Biochemist: The target is a type II toxin-antitoxin system RelE/ParE family toxin from Weeksellaceae, possibly just one domain of it.

Target sequence: MVEKIIWTTQAKNELFDILDYWKNRNKSTIYSQKLFQLIQNQINLIILFPEIGRKTNFEDVRVKIIKEYLLFYEVKDSNLYILTIKSSKQNPNKFRIK

Starting nanobody, numbered sequentially along the chain: EVQLVESGGGLVQAGGSLRLSCAASGSSVRVRYSGWYRQAPGKQRVVVASIRDRGDARYSNSVKGRFTISRDNAKNTVYLQMNSLKPEDTAVYYCWLLSYSDRDYWGQGTQVTVSS

Modelled complex:
């Protein structure tokens, strides 16, 4: 059972950049707040069902799609690691969905 | 287009029961996961129960032992049997499903109010 959620420095920075992008694009925080809440809701679903994300080409790393973003995570030693968040259309990453 | 329609919400006394239903309509969608979220006034929407296509069900700690999620695959319908209801279960309950194409679908929500 997951006891802690651990965000990597990369994932924290990516989240901030994503939320900031929408704030600046929309001249409002409304969508950024909604997107942040959606991401938190999806993390809570992952805690309930850690296997809900698709397996990737990296062992133990899974991906959950949230809107146009890919949330990469791993569960290890009762910790949920949020590894990175990528745009499904704009940012290449080294993870592939099997 | 897939649409989710919830039913079964309403007002109930503490200790009572309600059964929520959520029917998927519009097309034949292959479902990986189904579930129920709830949102109390001023709070975040949180998962209550979820069930995968093979029937494995999981529950939040706040409802474990009181709520039962089930699914009728032939009807593309998910149910939430809520027993021993408490005032803190008062919320809008949202049906949710995740397809095999990884699309999320959400219902409009149904109000459940538990009076003491």
């Amino acid at each position: 059972m997951v006891e802690k959620i651990i965000w990597t420095t990369q994932a924290k920075n990516e989240l901030f950049d994503i939320l900031d992008y929408w704030k600046n694009r929309n001249k409002s925080t409304i969508y950024s707040q909604k997107l942040f809440q959606l991401i938190q809701n999806q993390i809570n679903l992952i805690i309930l069902f850690p296997e809900i994300g698709r397996k990737t080409n990296f062992e133990d790393v899974r991906v959950k799609i949230i809107k146009e973003y890919l949330l990469f995570y791993e569960v290890k030693d009762s910790n949920l690691y949020i590894l990175t968040i990528k745009s499904s259309k704009q940012n290449p990453n080294k993870f592939r969905i099997k | 287009e897939v649409q989710l329609v919830e039913s079964g919400g309403g007002l109930v006394q503490a200790g009572g029961s309600l059964r929520l239903s959520c029917a998927a309509s519009g097309s034949s969608v292959r479902v990986r996961y189904s579930g129920w979220y709830r949102q109390a006034p001023g709070k975040q929407r949180v998962v209550v129960a979820s069930i995968r296509d093979r029937g494995d069900a999981r529950y939040s700690n706040s409802v474990k032992g009181r709520f039962t999620i089930s699914r009728d695959n032939a009807k593309n319908t998910v149910y939430l049997q809520m027993n021993s209801l408490k005032p803190e279960d008062t919320a809008v309950y949202y049906c949710w499903l995740l397809s095999y194409s990884d699309r999320d679908y959400w219902g409009q929500g149904t109000q459940v109010t538990v009076s003491s």

Structural biologist: All the structures and binding outcomes here are computed predictions, not measurements.

Biochemist: Is the nanobody's Arg52Asn variant predicted to bind the target more strongly?

Structural biologist: Yes, it appears to, and it becomes the best design so far. In CDR2, Arg52 forms a salt bridge with target Glu51, whereas Asn52 rests against target Phe49. Binder Trp96 also loses touch with target Ile52, and binder Asp102 stops packing against target Arg54. A compact, neutral side chain beside the aromatic ring may be worth more than those losses.

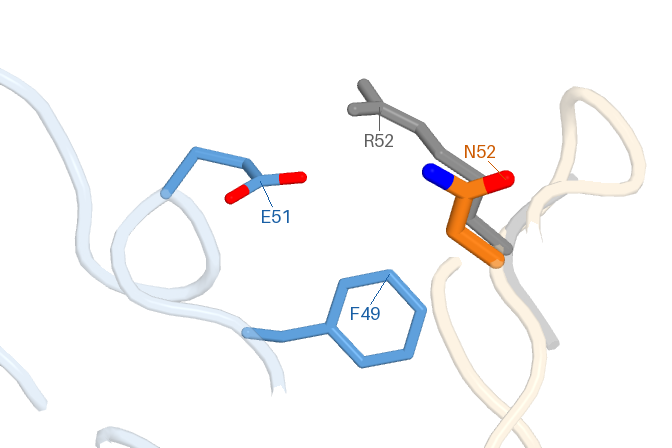
Arg52Asn near target Phe49 and Glu51, with the old side chain gray, the new one orange and target residues blue. Dashes in these pictures mark polar contacts in a single prediction; the description keeps to bonds found in a majority of the models.

Biochemist: What would you expect from Tyr33Arg in CDR1?

Structural biologist: Expect much weaker binding. Tyr33 lies against target Phe49 and Ile52, and with arginine the complex has no reliable predicted arrangement. A flexible, charged side chain is probably a poor match for these hydrophobic neighbors.

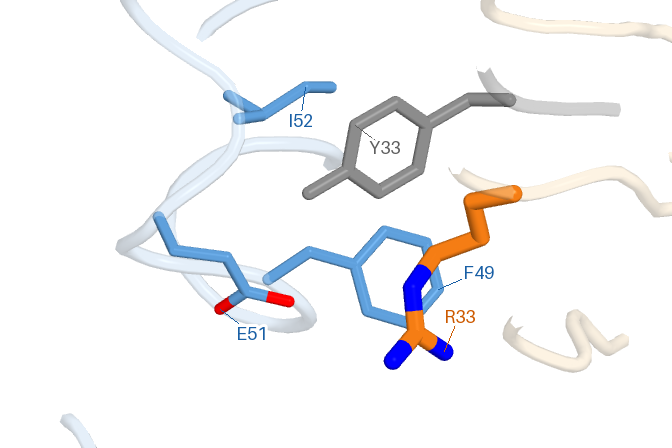
Tyr33Arg with target Phe49, Glu51 and Ile52.

Biochemist: Can Arg32Lys, next door, be regarded as beneficial?

Structural biologist: No, it is predicted to be detrimental. Arg32 hydrogen bonds to the backbone of target Ile52 and lies against target Arg54, despite their like charges. Lysine keeps the charge but makes no lasting contact, suggesting that arginine's flat, hydrogen-bonding guanidinium group is what matters.

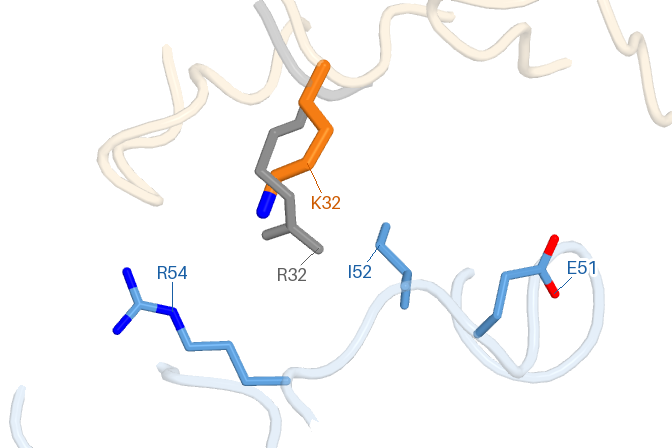
Arg32Lys with target Glu51, Ile52 and Arg54.

Biochemist: Is Tyr100Leu, in CDR3, predicted to strengthen binding?

Structural biologist: No, it appears comparable, so Tyr100 stays. Both residues hydrogen bond to target Arg54 through their own backbone, which presumably makes the ring dispensable.

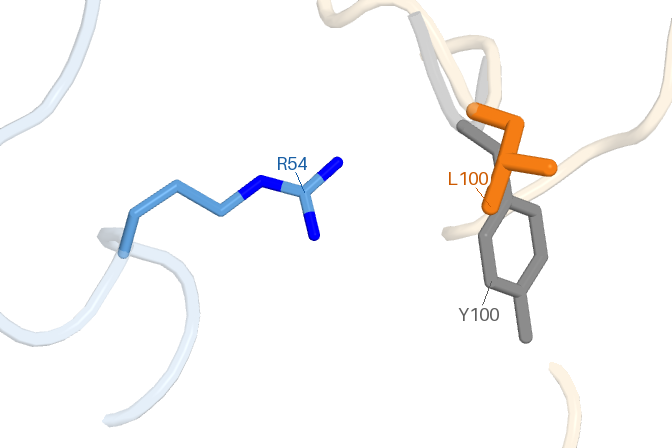
Tyr100Leu with target Arg54.

Biochemist: What would you expect if the binder carried Asp56Met?

Structural biologist: Likely weaker binding. This CDR2 residue only grazes target Phe49, whether it is aspartate or methionine. The longer, greasier side chain gains no real packing, though the contacts don't reveal why it does worse.

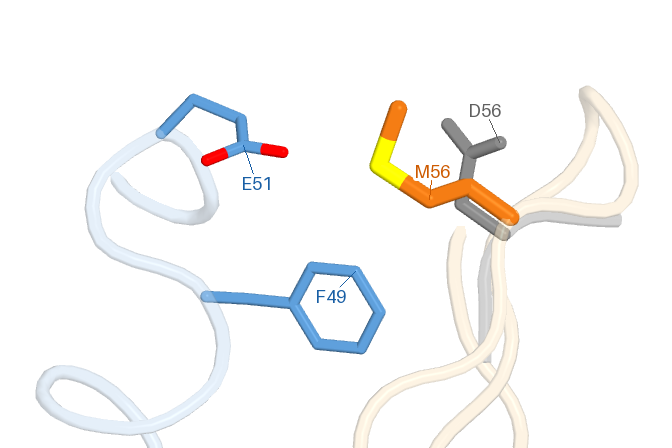
Asp56Met with target Phe49 and Glu51.

Biochemist: Can Tyr33Trp be considered an improvement?

Structural biologist: No, the prediction is for weaker binding. Tryptophan keeps tyrosine's contacts with target Phe49 and Ile52 and also reaches Glu51. Binder Asp102 regains its packing against target Arg54, and binder Asp104 forms a salt bridge with target Lys64, but binder Asn52 loses Phe49. The larger ring may disturb the fit around Phe49 enough to outweigh the additions.

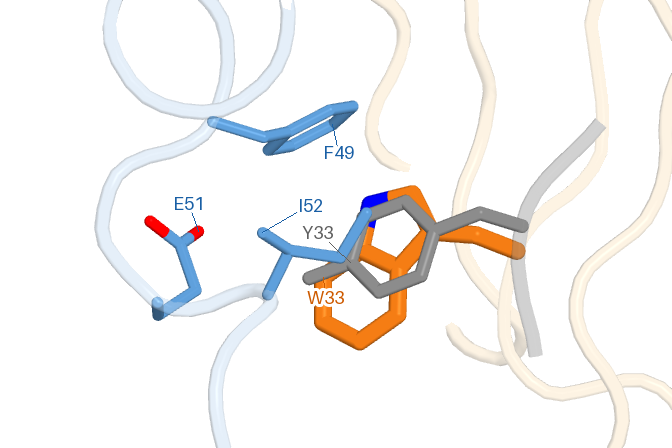
Tyr33Trp with target Phe49, Glu51 and Ile52.

Biochemist: Is the Asp104Glu variant predicted to bind more strongly?

Structural biologist: No, it appears to bind more weakly. Asp104, in CDR3, just brushes target Gln42 and Lys64. The longer glutamate makes a hydrogen bond to Gln42 and a salt bridge with Lys64, so the contacts alone would suggest a gain. Such polar pairings may fail to repay the cost of shedding water and fixing a flexible side chain.

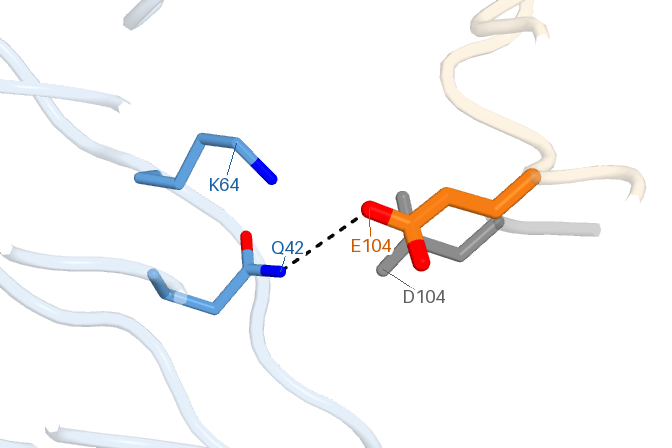
Asp104Glu with target Gln42 and Lys64.

Biochemist: What would you expect from Ser50Arg in CDR2?

Structural biologist: Probably a large loss of binding. Little Ser50 sits against target Phe49, and the arginine variant cannot be placed on the target with confidence. I infer that this hydrophobic spot does not accommodate a long, charged side chain.

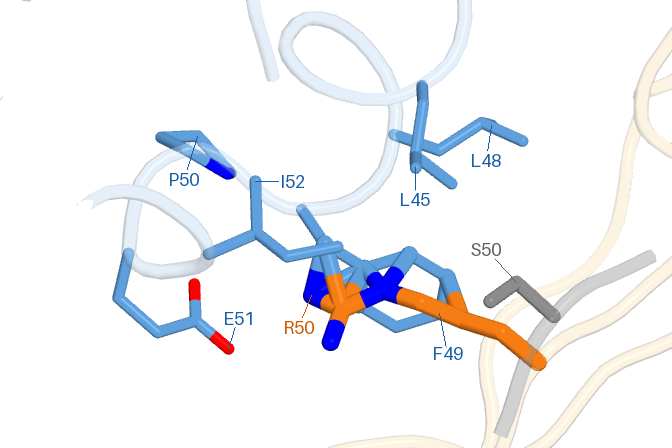
Ser50Arg with the target's Leu45, Leu48, Phe49, Pro50, Glu51 and Ile52.

Biochemist: Can Asp104Trp be regarded as helpful for engaging the target?

Structural biologist: No, it is predicted to be strongly detrimental. Aspartate has only glancing contact with target Gln42 and Lys64, yet tryptophan leaves the whole binding geometry uncertain. Since glutamate also does worse, this position may have little tolerance for a larger side chain.

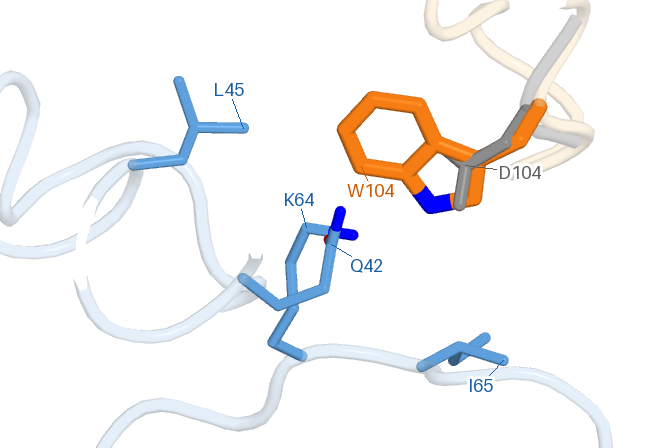
Asp104Trp laid onto the earlier design's pose, with target Gln42, Leu45, Lys64 and Ile65.

Biochemist: Is Tyr59Gly, in CDR2, predicted to tighten binding?

Structural biologist: Yes, it appears to, and it joins Arg52Asn in the best design so far. Tyrosine and glycine alike only skim target Leu48, so direct contacts don't explain the gain. Removing the ring or freeing the backbone might help neighboring binder residues settle, but that is conjecture.

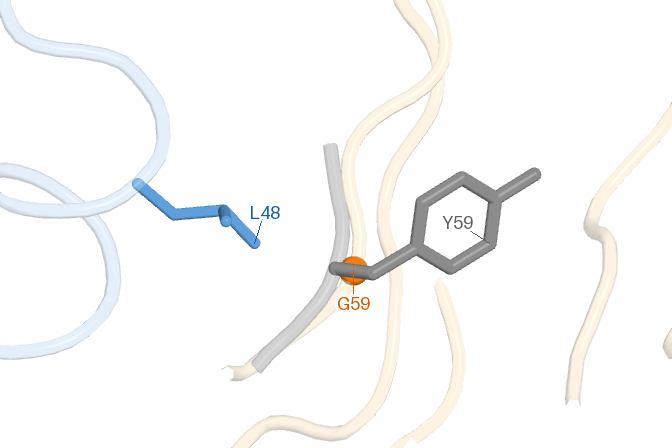
Tyr59Gly with target Leu48.

Biochemist: What would you expect with Tyr100Phe?

Structural biologist: Expect roughly unchanged binding, so the substitution is not kept. The backbone hydrogen bond to target Arg54 persists, and tyrosine's hydroxyl seems to add little.

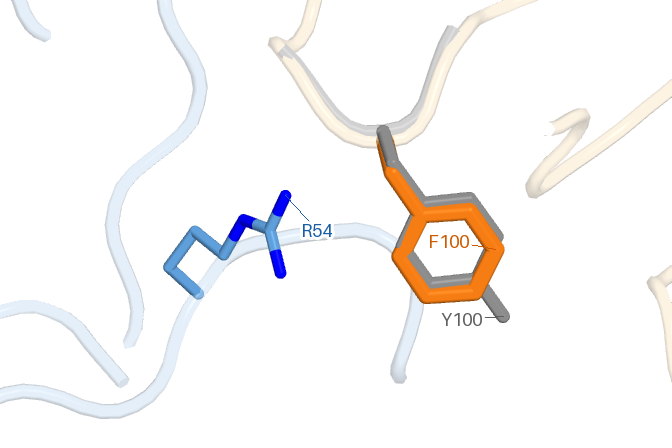
Tyr100Phe with target Arg54.

Biochemist: Can Arg32Ile be counted as beneficial?

Structural biologist: No, it is predicted to do considerable harm. Isoleucine loses both the hydrogen bond to the backbone of target Ile52 and the packing against target Arg54, with no stable contact in their place.

The rest of the interface shifts too. Binder Tyr33 takes over from binder Val47 against target Leu45, and Val47 gains a backbone hydrogen bond to target Asn44. Binder Arg45 loses its hydrogen bond to target Asn41, while binder Tyr37 makes one to that residue's backbone. Binder Gln44 leaves target Gln37. Together with the lysine result, this suggests that Arg32 helps hold the nanobody in position.

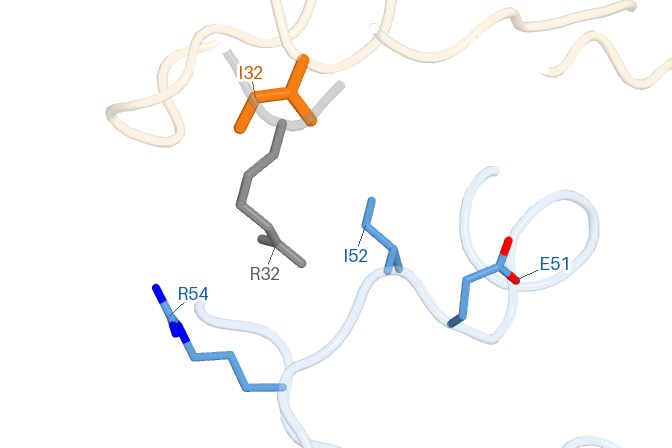
Arg32Ile with target Glu51, Ile52 and Arg54.

Biochemist: Is the Asp56Leu variant predicted to bind more strongly?

Structural biologist: No, it appears to bind more weakly. In the best design so far, Asp56 now rests against target Phe49, and leucine does the same, leaving the loss unexplained by contacts. With methionine also worse, the loop may prefer a small polar residue here, even beside an aromatic ring.

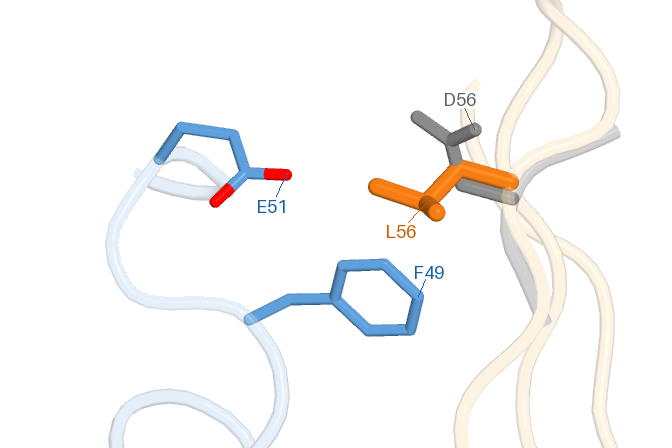
Asp56Leu with target Phe49 and Glu51.

Biochemist: What would you expect if the binder carried Ser50Pro?

Structural biologist: Probably stronger binding, and it is carried forward with Arg52Asn and Tyr59Gly as the best design so far. Serine touches only target Phe49, while proline nestles against Leu45, Leu48 and Phe49. Its compact, nonpolar ring seems to fill the hydrophobic spot that does not suit arginine. The gain comes even though binder Arg58 loses its salt bridge with target Glu51.

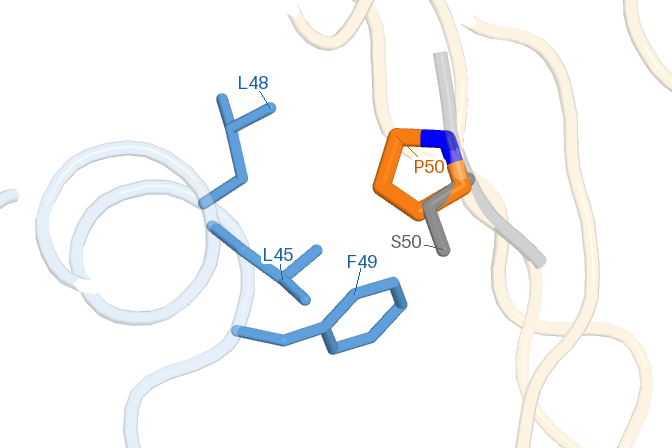
Ser50Pro with target Leu45, Leu48 and Phe49.

Biochemist: Can Ala57Leu, also in CDR2, be regarded as beneficial?

Structural biologist: No, it is predicted to be very detrimental. Leucine, like alanine, makes only marginal contact with target Phe49. Meanwhile binder Val47 comes away from target Leu45, and binder Asp56 from Phe49. The added bulk may displace useful packing while supplying none of its own.

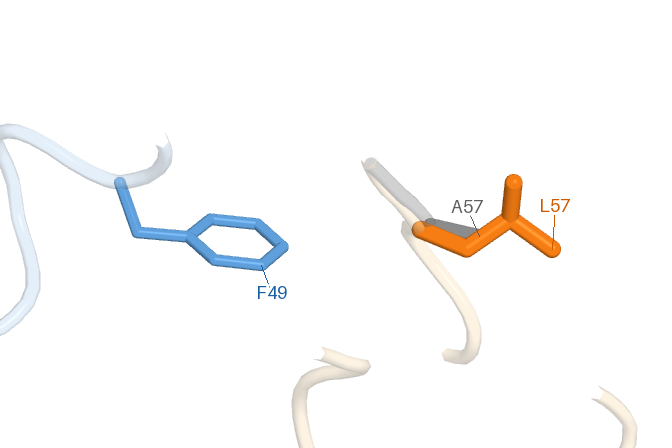
Ala57Leu with target Phe49.

Biochemist: Is Trp96Met, in CDR3, predicted to improve binding?

Structural biologist: No, it appears to bind far more weakly. Trp96 presses against target Leu45, and with methionine no dependable model of the complex emerges. Hydrophobicity alone seems insufficient, and the broad, rigid indole may both cover the leucine and support the binder's own surface.

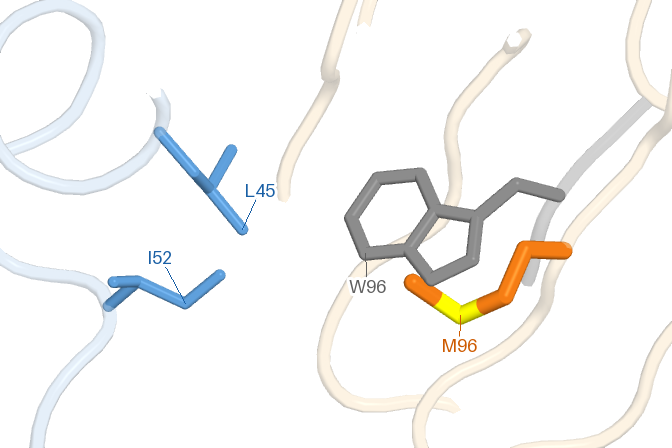
Trp96Met with target Leu45 and Ile52.

Biochemist: What would you expect from Tyr100Trp?

Structural biologist: Expect much the same binding, and Tyr100 is retained. As with leucine and phenylalanine, the backbone still hydrogen bonds to target Arg54, a contact that seems indifferent to these side chains.

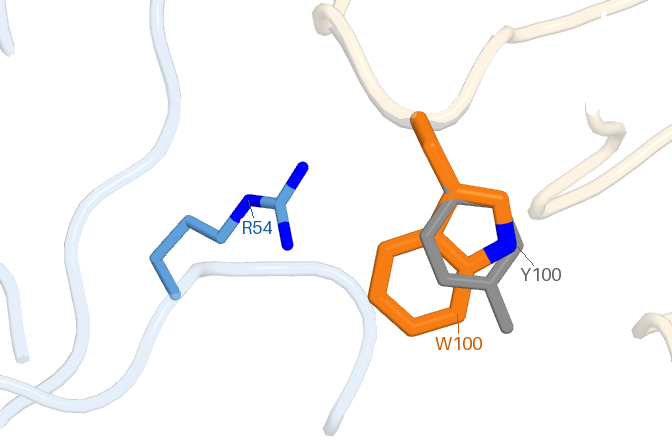
Tyr100Trp with target Arg54.

Biochemist: Can Asp102Tyr, further along CDR3, be considered helpful?

Structural biologist: No, it is predicted to weaken binding greatly. Asp102 forms a salt bridge with target Arg54 and touches target Ile65, whereas tyrosine merely leans on Arg54. Binder Arg32 also loses its contacts with target Ile52 and Arg54. The aspartate's negative charge may be what lets the binder's and target's arginines sit together, though tyrosine's bulk could also be to blame.

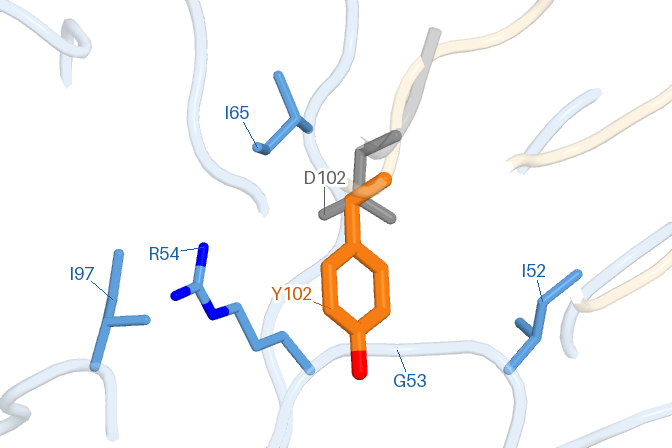
Asp102Tyr with target Ile52, Gly53, Arg54, Ile65 and Ile97.

Biochemist: Is Arg54Glu, in the binder's CDR2, predicted to give stronger binding?

Structural biologist: No, it appears comparable and is not kept. Neither side chain makes sustained contact with the target, which may be why reversing the charge matters so little. Binder Arg58 regains its salt bridge with target Glu51, without evident benefit.

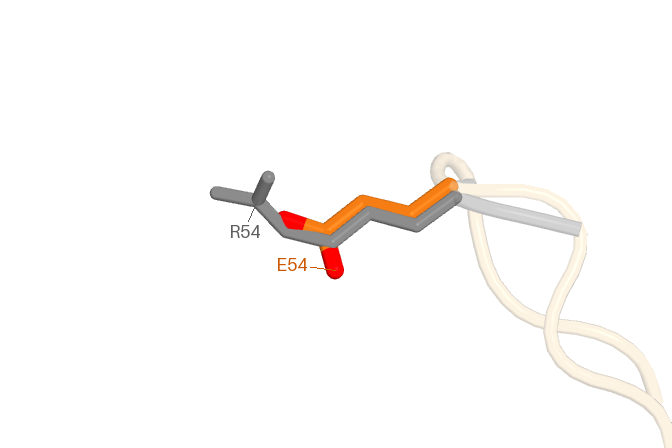
The binder's Arg54Glu, with no target residue close enough to be drawn.

Biochemist: Which design is best overall?

Structural biologist: Ser50Pro + Arg52Asn + Tyr59Gly, all in CDR2. It is predicted to bind far better than the starting nanobody, and its interface is modelled with confidence.

Final sequence: EVQLVESGGGLVQAGGSLRLSCAASGSSVRVRYSGWYRQAPGKQRVVVAPINDRGDARGSNSVKGRFTISRDNAKNTVYLQMNSLKPEDTAVYYCWLLSYSDRDYWGQGTQVTVSS

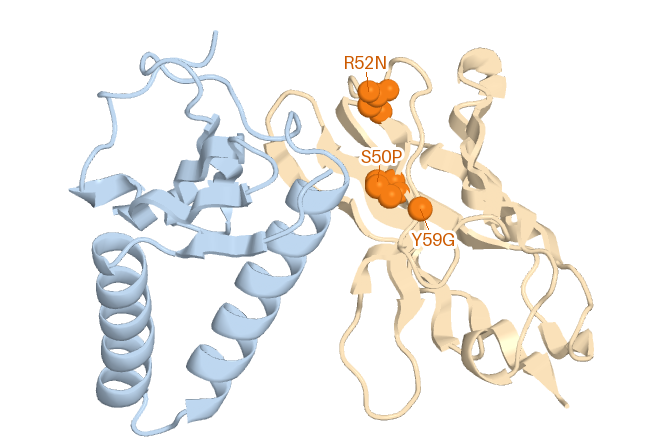
The whole final complex, with the target pale blue, the binder pale orange and the side chains that differ from the start as orange spheres.

Biochemist: So what does this target want from a binder?

Structural biologist: The predictions favor a close fit over the hydrophobic surface formed by target Leu45, Leu48, Phe49 and Ile52. On the binder, that means compact proline at 50, neutral asparagine at 52, tyrosine at 33 and tryptophan at 96. Binder Val47, Arg58 and Leu98 also cover this surface, and framework Gln44 and Arg45 meet target Gln37 and Asn41, although none of these is tested by substitution.

Around target Arg54, the predictions favor specific polar chemistry: binder Arg32, which also hydrogen bonds to the backbone of target Ile52, and binder Asp102 for the salt bridge. Binder position 100 contributes through its backbone and accepts all the hydrophobic side chains tried. Toward the edges, small residues fare best, with aspartate at 56 and 104, alanine at 57 and glycine at 59.

The predictions argue against arginine at binder positions 33 and 50, extra bulk at 33, 56, 57 and 104, and replacing Arg32, Trp96 or Asp102. They also discourage pursuing salt bridges for their own sake: those to target Glu51 appear dispensable, and the variants that gain one to target Lys64 are predicted to bind more weakly.